# Side-chain swaps in a minibinder against a Paenibacillus transcriptional regulator

A lone tryptophan sits among the phenylalanines, leucines and arginines of a mostly helical site on the target, a transcriptional regulator from Paenibacillus. The binder is a 64-residue protein with three helices, all of which reach this site.

Target sequence: MDRIKDLQTRRLMEILRRFGRADWRNFETGGLKPSEIRILFAVQSGCAEQPEGVTVSEISSFLQISSPTVTPLIKSLEAQGLVHRYNDQEDRRVVRVRLTEEGSRFTKKARESRLRRFQELKDFLGEERSKEFIDTLEMVYQFMERKHVKPEKE

Starting binder: DVEKLFEYFSAFLVAATVFDALEKNEEEGKRKLEEVGDYLPFFFKDAKEAQKIREVIYNYFFGN

Co-folded model of the target and the binder:
């Protein structure tokens, strides 16, 4: 088990904990639960590739969650007017899901609203500092992509 | 590029949240990833990219 003794590393850890506990998840969710959001955006992404909509099975496979878990979330989103289900025209046993017009507006607005908040952050930091920060974050991501944290690893 | 800042910083925030939960135990870390990982689609234009990021974070902390 590794112990963190370096003072600068401890300060970094404390700052990260403050970010992890902060209200960074406070978005315009429209009253949606996180799991509903995940499904809604999967539908949005799938409809970009398949205009006729995506099946529950495709959503289940894409997100690696069970179809019994997906189905009630789709029903909830449909009840909220964000998606609708219909039978495939060639195989009526297949149920497809598409975004409604309201669903499309919601997903677009949600992303634009958050981009606007980050534009404010970018403006605050200034162009040069923002570039350096983005580059550093990308390096951290690449580090995580190529490595694993193991119990005895130092 | 505000989109890169948005995507990478948001991924970093998810990872930091999981790391903080791991200070308690592995099970809490996994539970927290389940909880906060569902917000990743808000940060990315493509849900496939959001799912990939979730998997990178999982493998970094829990995989072999």
């Amino acid at each position: 088990m590794d112990r963190i003794k370096d003072l600068q590393t401890r300060r970094l850890m404390e700052i990260l904990r403050r970010f992890g506990r902060a209200d960074w998840r406070n978005f315009e969710t429209g009253g949606l639960k996180p799991s509903e959001i995940r499904i809604l955006f999967a539908v949005q992404s799938g409809c970009a590739e398949q205009p006729e909509g995506v099946t529950v099975s495709e959503i289940s496979s894409f997100l690696q969650i069970s179809s019994p878990t997906v189905t009630p979330l789709i029903k909830s989103l449909e009840a909220q007017g964000l998606v609708h289900r219909y039978n495939d025209q060639e195989d009526r046993r297949v149920v497809r899901v598409r975004l409604t017009e309201e669903g499309s507006r919601f997903t677009k607005k949600a992303r634009e609203s958050r981009l606007r908040r980050f534009q404010e952050l970018k403006d605050f930091l200034g162009e040069e500092r923002s570039k350096e920060f983005i580059d550093t974050l990308e390096m951290v991501y690449q580090f995580m992509e190529r490595k694993h944290v193991k119990p005895e690893k130092e | 590029d505000v989109e890169k800042l948005f995507e990478y910083f948001s991924a970093f925030l998810v990872a930091a949240t999981v790391f903080d939960a791991l200070e308690k135990n592995e099970e809490e870390g996994k539970r927290k990833l389940e909880e906060v990982g569902d917000y990743l689609p808000f940060f990315f234009k493509d849900a496939k990219e959001a799912q990939k990021i979730r998997e990178v974070i999982y493998n970094y902390f829990f995989g072999n």

All structures and binding effects here are computed, not measured in a laboratory. Each mutant is made from the running best and compared with it. Swaps are always in the binder, and target residues are marked as such.

## Mutant 1: D46L and Y60L

Loop residue D46 hydrogen-bonds to target S45, and Y60 in helix 3 rests on target F143, M144 and K147. With leucine at both positions, the mutant is predicted to be a far weaker binder than the start.

No reliable bound structure emerges, so there are no new contacts to inspect. Losing the hydrogen bond, the aromatic ring or both may be responsible.

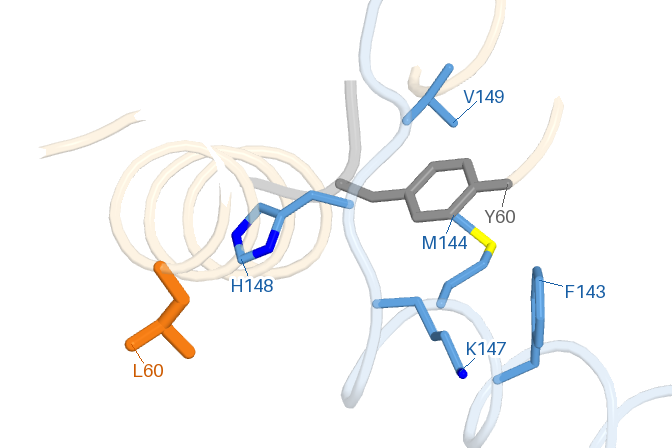
Y60L is overlaid on the earlier pose near target F143, M144 and K147, with the old side chain gray, the new one orange and target residues blue. These views use one predicted model apiece and draw its polar contacts as dashes; the text goes by what most predictions agree on, which may be fewer bonds.

## Mutant 2: V2M, K4I and A47L

In helix 1, V2 touches target F118 and Q119, and K4 touches target I134. A47 in helix 3 grazes target F41, A42 and S45. What follows from the swaps is no net effect on predicted binding.

M2 additionally reaches target K122, I4 keeps the same partner, and L47 meets target A42, S45 and F62. Extra hydrophobic bulk here seems to add little, and the start remains the running best.

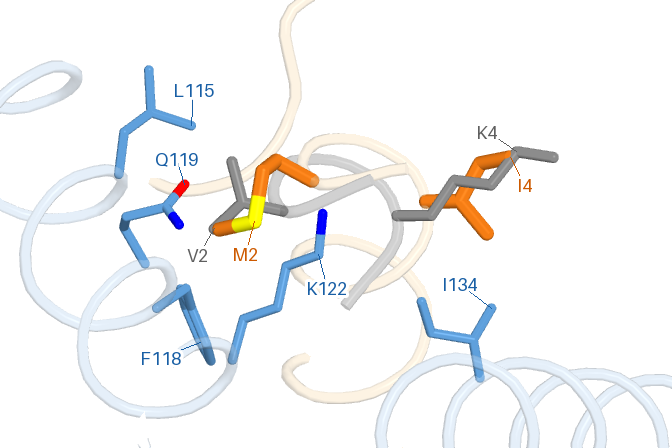
V2M and K4I are shown with target F118, Q119, K122 and I134.

## Mutant 3: F12I and D20W

Both swaps lie in helix 1, where F12 sits against target L16 and L137, and D20 skims target R17 and R21. Think of the pair as a downgrade to predicted binding.

I12 trades target L16 for V140, while W20 lies along target R17, G20 and R21. Isoleucine may fill the ring's space poorly, or the arginines may prefer an acidic neighbor.

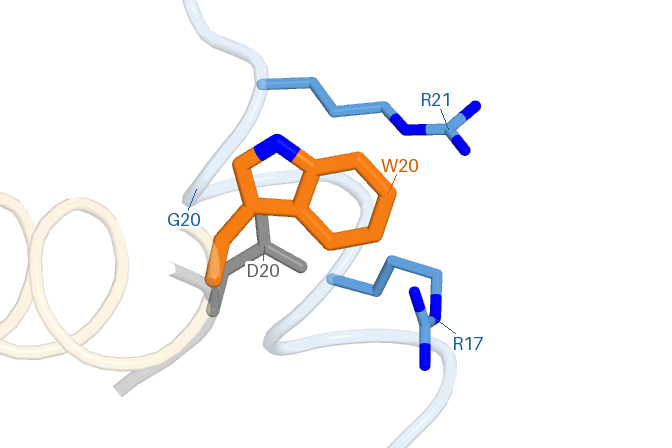
D20W is shown beside target R17, G20 and R21.

## Mutant 4: F19P and Y39Q

Binder F19 in helix 1 touches target M13, and Y39 in helix 2 touches target R25, F27 and P34. In this mutant, the modelled bond with the target is about as strong as in the running best.

P19 has no steady partner, and Q39 retains only target R25. Proline also tends to disturb helices, so the contacts do not explain this tolerance. Neither swap is kept.

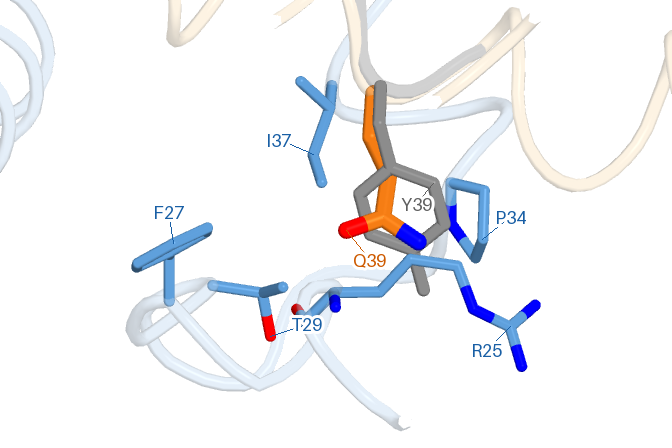
Y39Q appears with target R25, F27 and P34.

## Mutant 5: V36D and A47P

V36 in helix 2 leans on target W24 and R25, while A47 lies at the fringe of target F41, A42 and S45. The computed result is essentially no change from the running best.

D36 keeps both partners and forms a salt bridge with target R25, and P47 meets target S45 and F62. The salt bridge may only repay the cost of drawing a charge out of water. The running best stands.

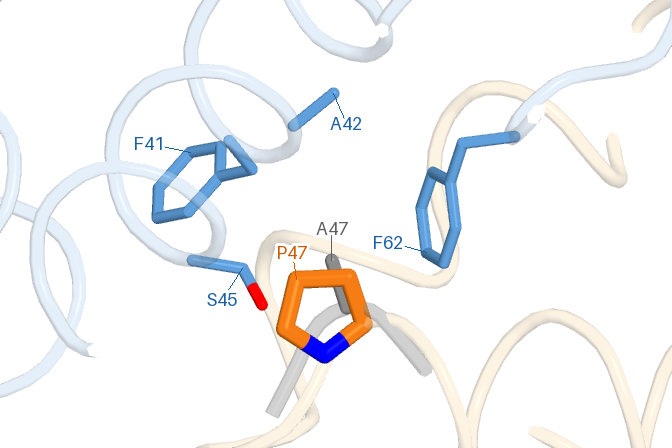
A47P is drawn with target F41, A42, S45 and F62.

## Mutant 6: F6S and A47Y

F6 in helix 1 lies among target R111, R114, L115 and F118, whereas A47 makes only glancing contact. The mutant, smaller at one position and larger at the other, is predicted to be the stronger binder and becomes the running best.

Y47 spreads over target F41, A42, F62 and L63. S6 still touches target F118, which binder F43 now reaches too. The new ring may add useful packing, or removing the old one may let F43 settle in.

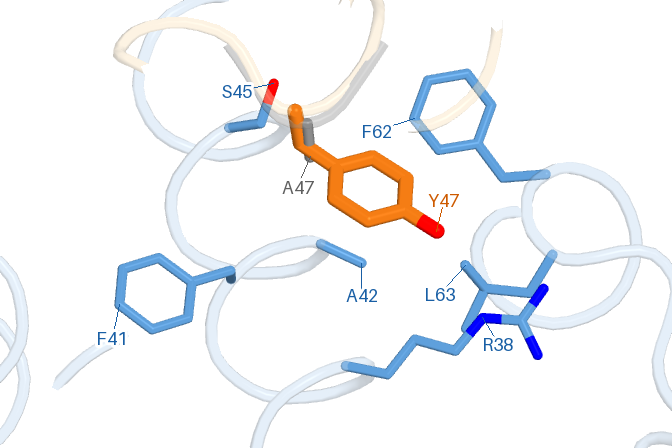
A47Y is shown among target F41, A42, F62 and L63.

## Mutant 7: Y8L and Y47A

Y8 in helix 1 contacts target L137, E138 and Y141, with a hydrogen bond to the glutamate. Y47 covers the patch around target F41 and F62. What follows from replacing both is enhanced predicted binding, and the mutant is carried forward.

L8 keeps the same neighbors without the hydrogen bond. A47 touches target F41 and F62, and a backbone hydrogen bond links it to target S45. The running best now differs from the start only by F6S and Y8L, so its advantage over the start needs no tyrosine at position 47.

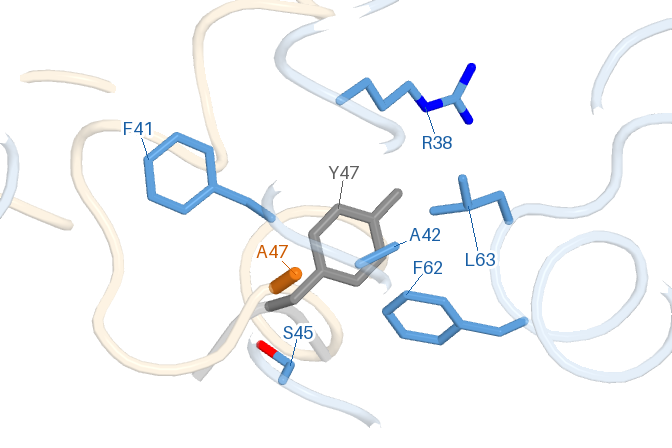
Y47A is shown with target F41, S45 and F62.

## Mutant 8: V36D, Y39D and E55S

V36 contacts target W24 and R25, Y39 contacts target R25, F27, P34 and I37, and E55 in helix 3 hydrogen-bonds to target Q64. Think of these swaps as a downgrade to modelled binding.

D36 now meets target T69, D39 only brushes target R25, and S55 has no lasting contact. Since mutant 5 tolerates V36D and mutant 4 tolerates losing the Y39 ring, the trouble may be acids crowding around binder D38, or the missing hydrogen bond.

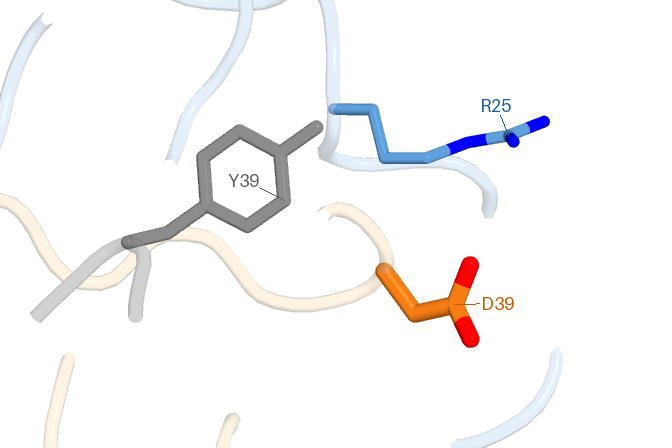
Y39D is shown near target R25, with the old binder overlaid on the new pose.

## Mutant 9: D1S, L13I and I53T

Terminal D1 hardly reaches target K122 and I134. L13 in helix 1 sits against target F19 and W24, and I53 in helix 3 against target Y141. In this mutant, the predicted bond with the target is stronger, and all three swaps join the running best.

S1 stays peripheral, I13 keeps both aromatic partners, and T53 adds a hydrogen bond to target Y141. Binder Y39 also gains target W24, and binder F42 gains target T29 and I37. A better seating of helix 2 is plausible, though no single swap can be credited.

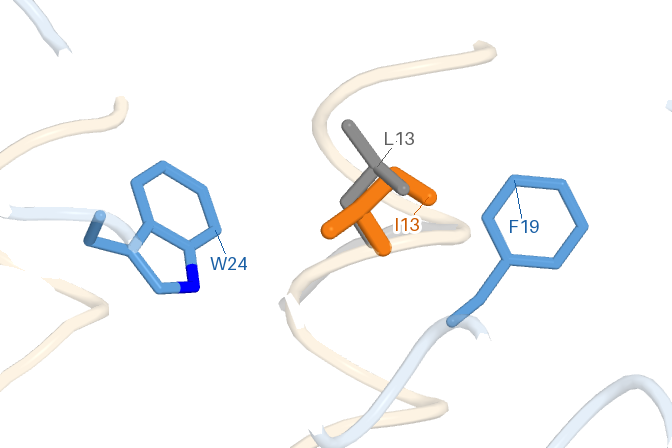
L13I is drawn beside target F19 and W24.

## Mutant 10: L5F and S6W

L5 in helix 1 nestles among target F118, L121, F133 and I134. S6 touches target F118 and hydrogen-bonds to target R114. The computed result is a regression from the running best.

F5 adds target L137, and W6 adds target R117, but binder V2, E3 and K4 all lose contacts. The two large rings may prop this end of the helix away from the target.

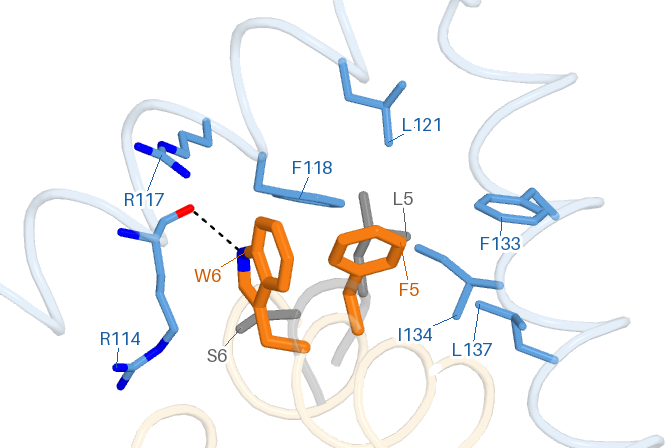
L5F and S6W appear with target R114, R117, F118, L121 and F133.

## Mutant 11: D38I and P41Q

In helix 2, D38 touches target P34 and forms a salt bridge with target R38, while P41 rests on target F41. The mutant is predicted to be by far the weaker binder.

I38 keeps both neighbors but cannot pair with a charge, and Q41 leaves target F41 for R38. Losing the salt bridge, the proline's fit against the ring or both probably explains the drop.

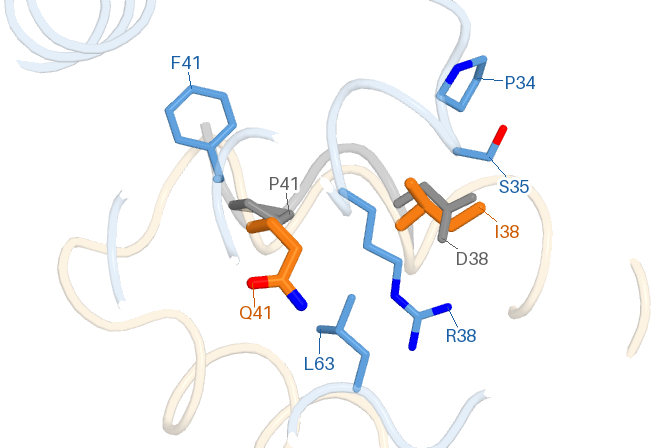
D38I and P41Q are shown with target P34, R38 and F41.

## Mutant 12: F43W and Y60W

F43 in helix 2 sits among target W24, F27, R114 and F118, and Y60 lies on target F143 and M144. What follows from enlarging both is impaired predicted binding.

Both tryptophans keep those partners, and W60 adds target K147. However, binder V14, A15 and T17 lose contacts, suggesting that the extra bulk displaces helix 1.

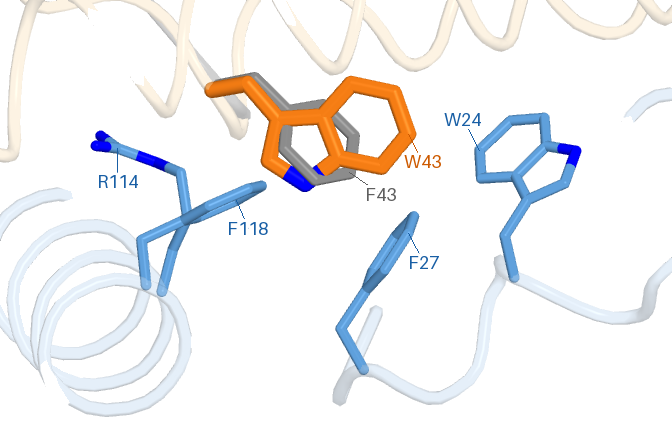
F43W is shown among target W24, F27, R114 and F118.

## Mutant 13: T53V and N59M

In helix 3, T53 hydrogen-bonds to target Y141, and N59 has no consistent partner. Think of these swaps as neutral for predicted binding.

V53 still touches target Y141, and M59 reaches target H148. Valine resembles threonine in shape but lacks its hydroxyl, so the hydrogen bond seems dispensable, unless M59 compensates. Neither swap is carried forward.

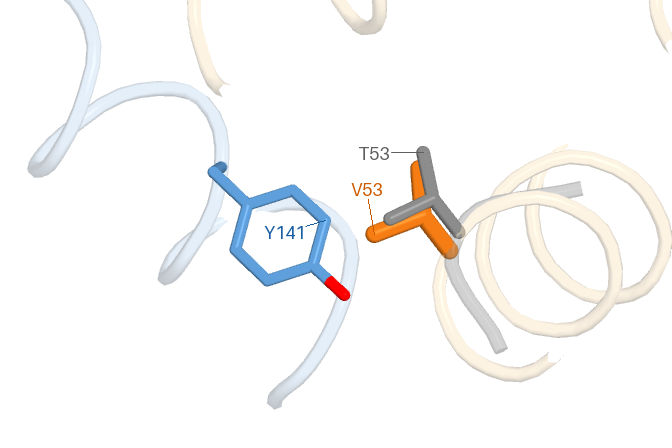
T53V is drawn next to target Y141.

## Mutant 14: Y39N and N59Y

Y39 now spans target W24, F27, T29 and P34, while N59 remains unengaged. In this mutant, the modelled bond with the target is weaker than in the running best.

N39 retains only target P34, and Y59 meets target H148. Lost packing at position 39 is a possible cause, although the longer glutamine is tolerated in an earlier background and Y59 may contribute.

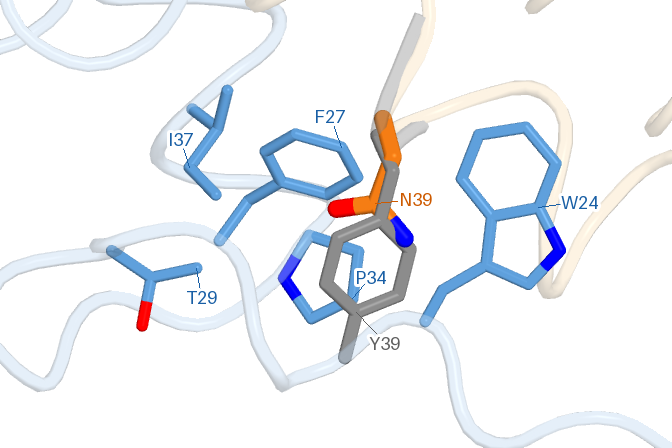
Y39N appears with target W24, F27, T29 and P34.

## Mutant 15: V2E and E3R

V2 contacts target L115, F118 and Q119, and its helix 1 neighbor E3 forms a salt bridge with target R114. The prediction is a step back from the running best.

E2 pairs with target K122 but leaves target L115 and F118, and R3 scarcely meets target R114. The new salt bridge probably cannot offset lost hydrophobic packing and a positive charge placed near an arginine.

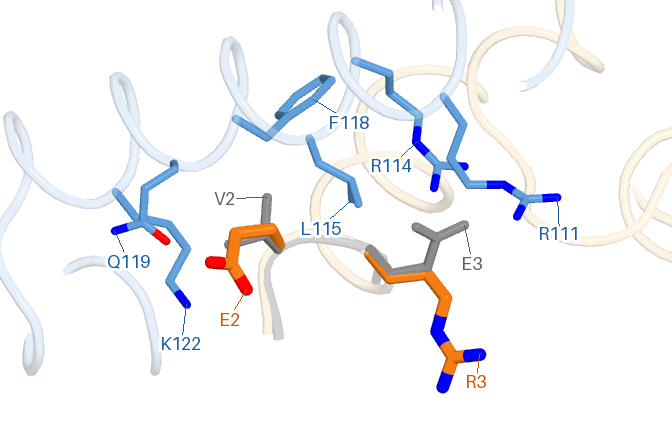
V2E and E3R are shown with target R114, L115, F118 and K122.

## Mutant 16: Q51L, R54Y and E55H

In helix 3, Q51 hydrogen-bonds to target R38 and touches target L63. R54 lies near the like charge of target R38, and E55 hydrogen-bonds to target Q64. The mutant is expected to be the weaker binder.

L51 and H55 make only faint contact, and Y54 makes none that persists. The lost hydrogen bonds seem to outweigh any relief of charge repulsion.

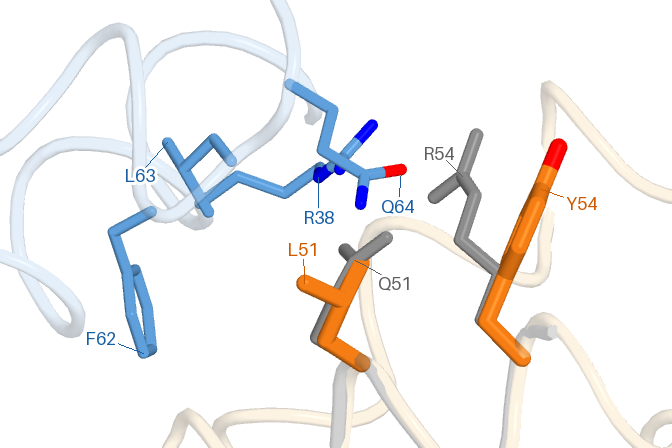
Q51L and R54Y are drawn with target R38, F62, L63 and Q64.

## Mutant 17: V36I and F43L

V36 and F43 both touch target W24, and F43 also meets target F27, R114 and F118. What follows from these swaps is severe impairment of predicted binding.

I36 keeps its partner, but L43 loses target W24 and F118, and binder S6, V14 and T17 shed contacts. Leucine probably cannot span the aromatic cluster as phenylalanine does, though crowding by I36 is also possible.

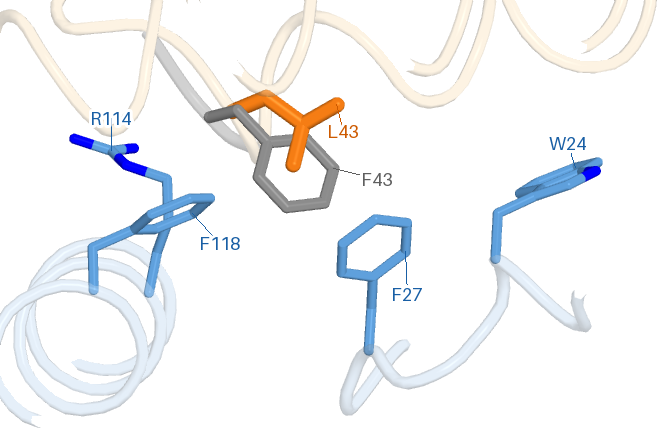
F43L is shown among target W24, F27, R114 and F118.

## The final design and what the target wants

Mutant 9 is the overall best. It carries D1S, F6S, Y8L, L13I and I53T, and is predicted to bind far better than the start, with a confidently modelled interface.

Final binder: SVEKLSELFSAFIVAATVFDALEKNEEEGKRKLEEVGDYLPFFFKDAKEAQKTREVIYNYFFGN

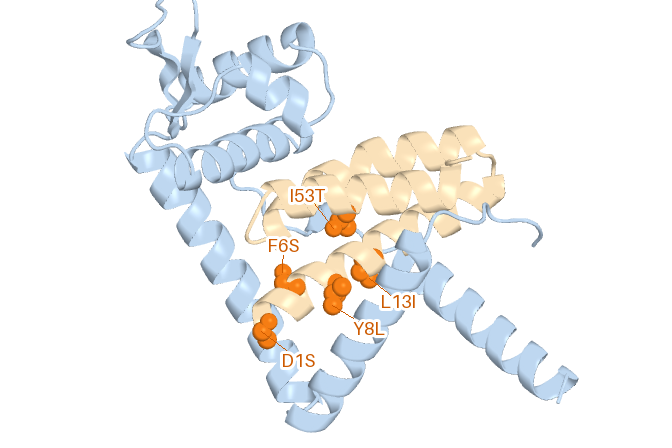
The final complex shows the target in pale blue and the binder in pale orange, with side chains that differ from the start as orange spheres.

The predictions favor a hydrophobic face on helix 1, where binder V2, L5, L8, F9, F12 and I13 cover a surface that includes target F19, W24, F118 and L137. A small residue at binder position 6 and an acid at position 3 suit the area around target R114.

On helix 2, they favor phenylalanine at position 43 against target W24, F27 and F118, with binder Y39 and F42 alongside. They also favor aspartate at 38 opposite target R38, and proline at 41 against target F41. Further along, they support keeping polar D46, Q51 and E55 for target S45, R38 and Q64, and tyrosine at 60 for target F143 and M144. Binder position 47 accepts varied side chains.

Because the swaps come in groups, these preferences are inferences. The predictions argue against enlarging positions 5 and 6 together, resizing F43 or Y60, clustering acids on helix 2, and replacing paired polar residues with hydrophobic ones.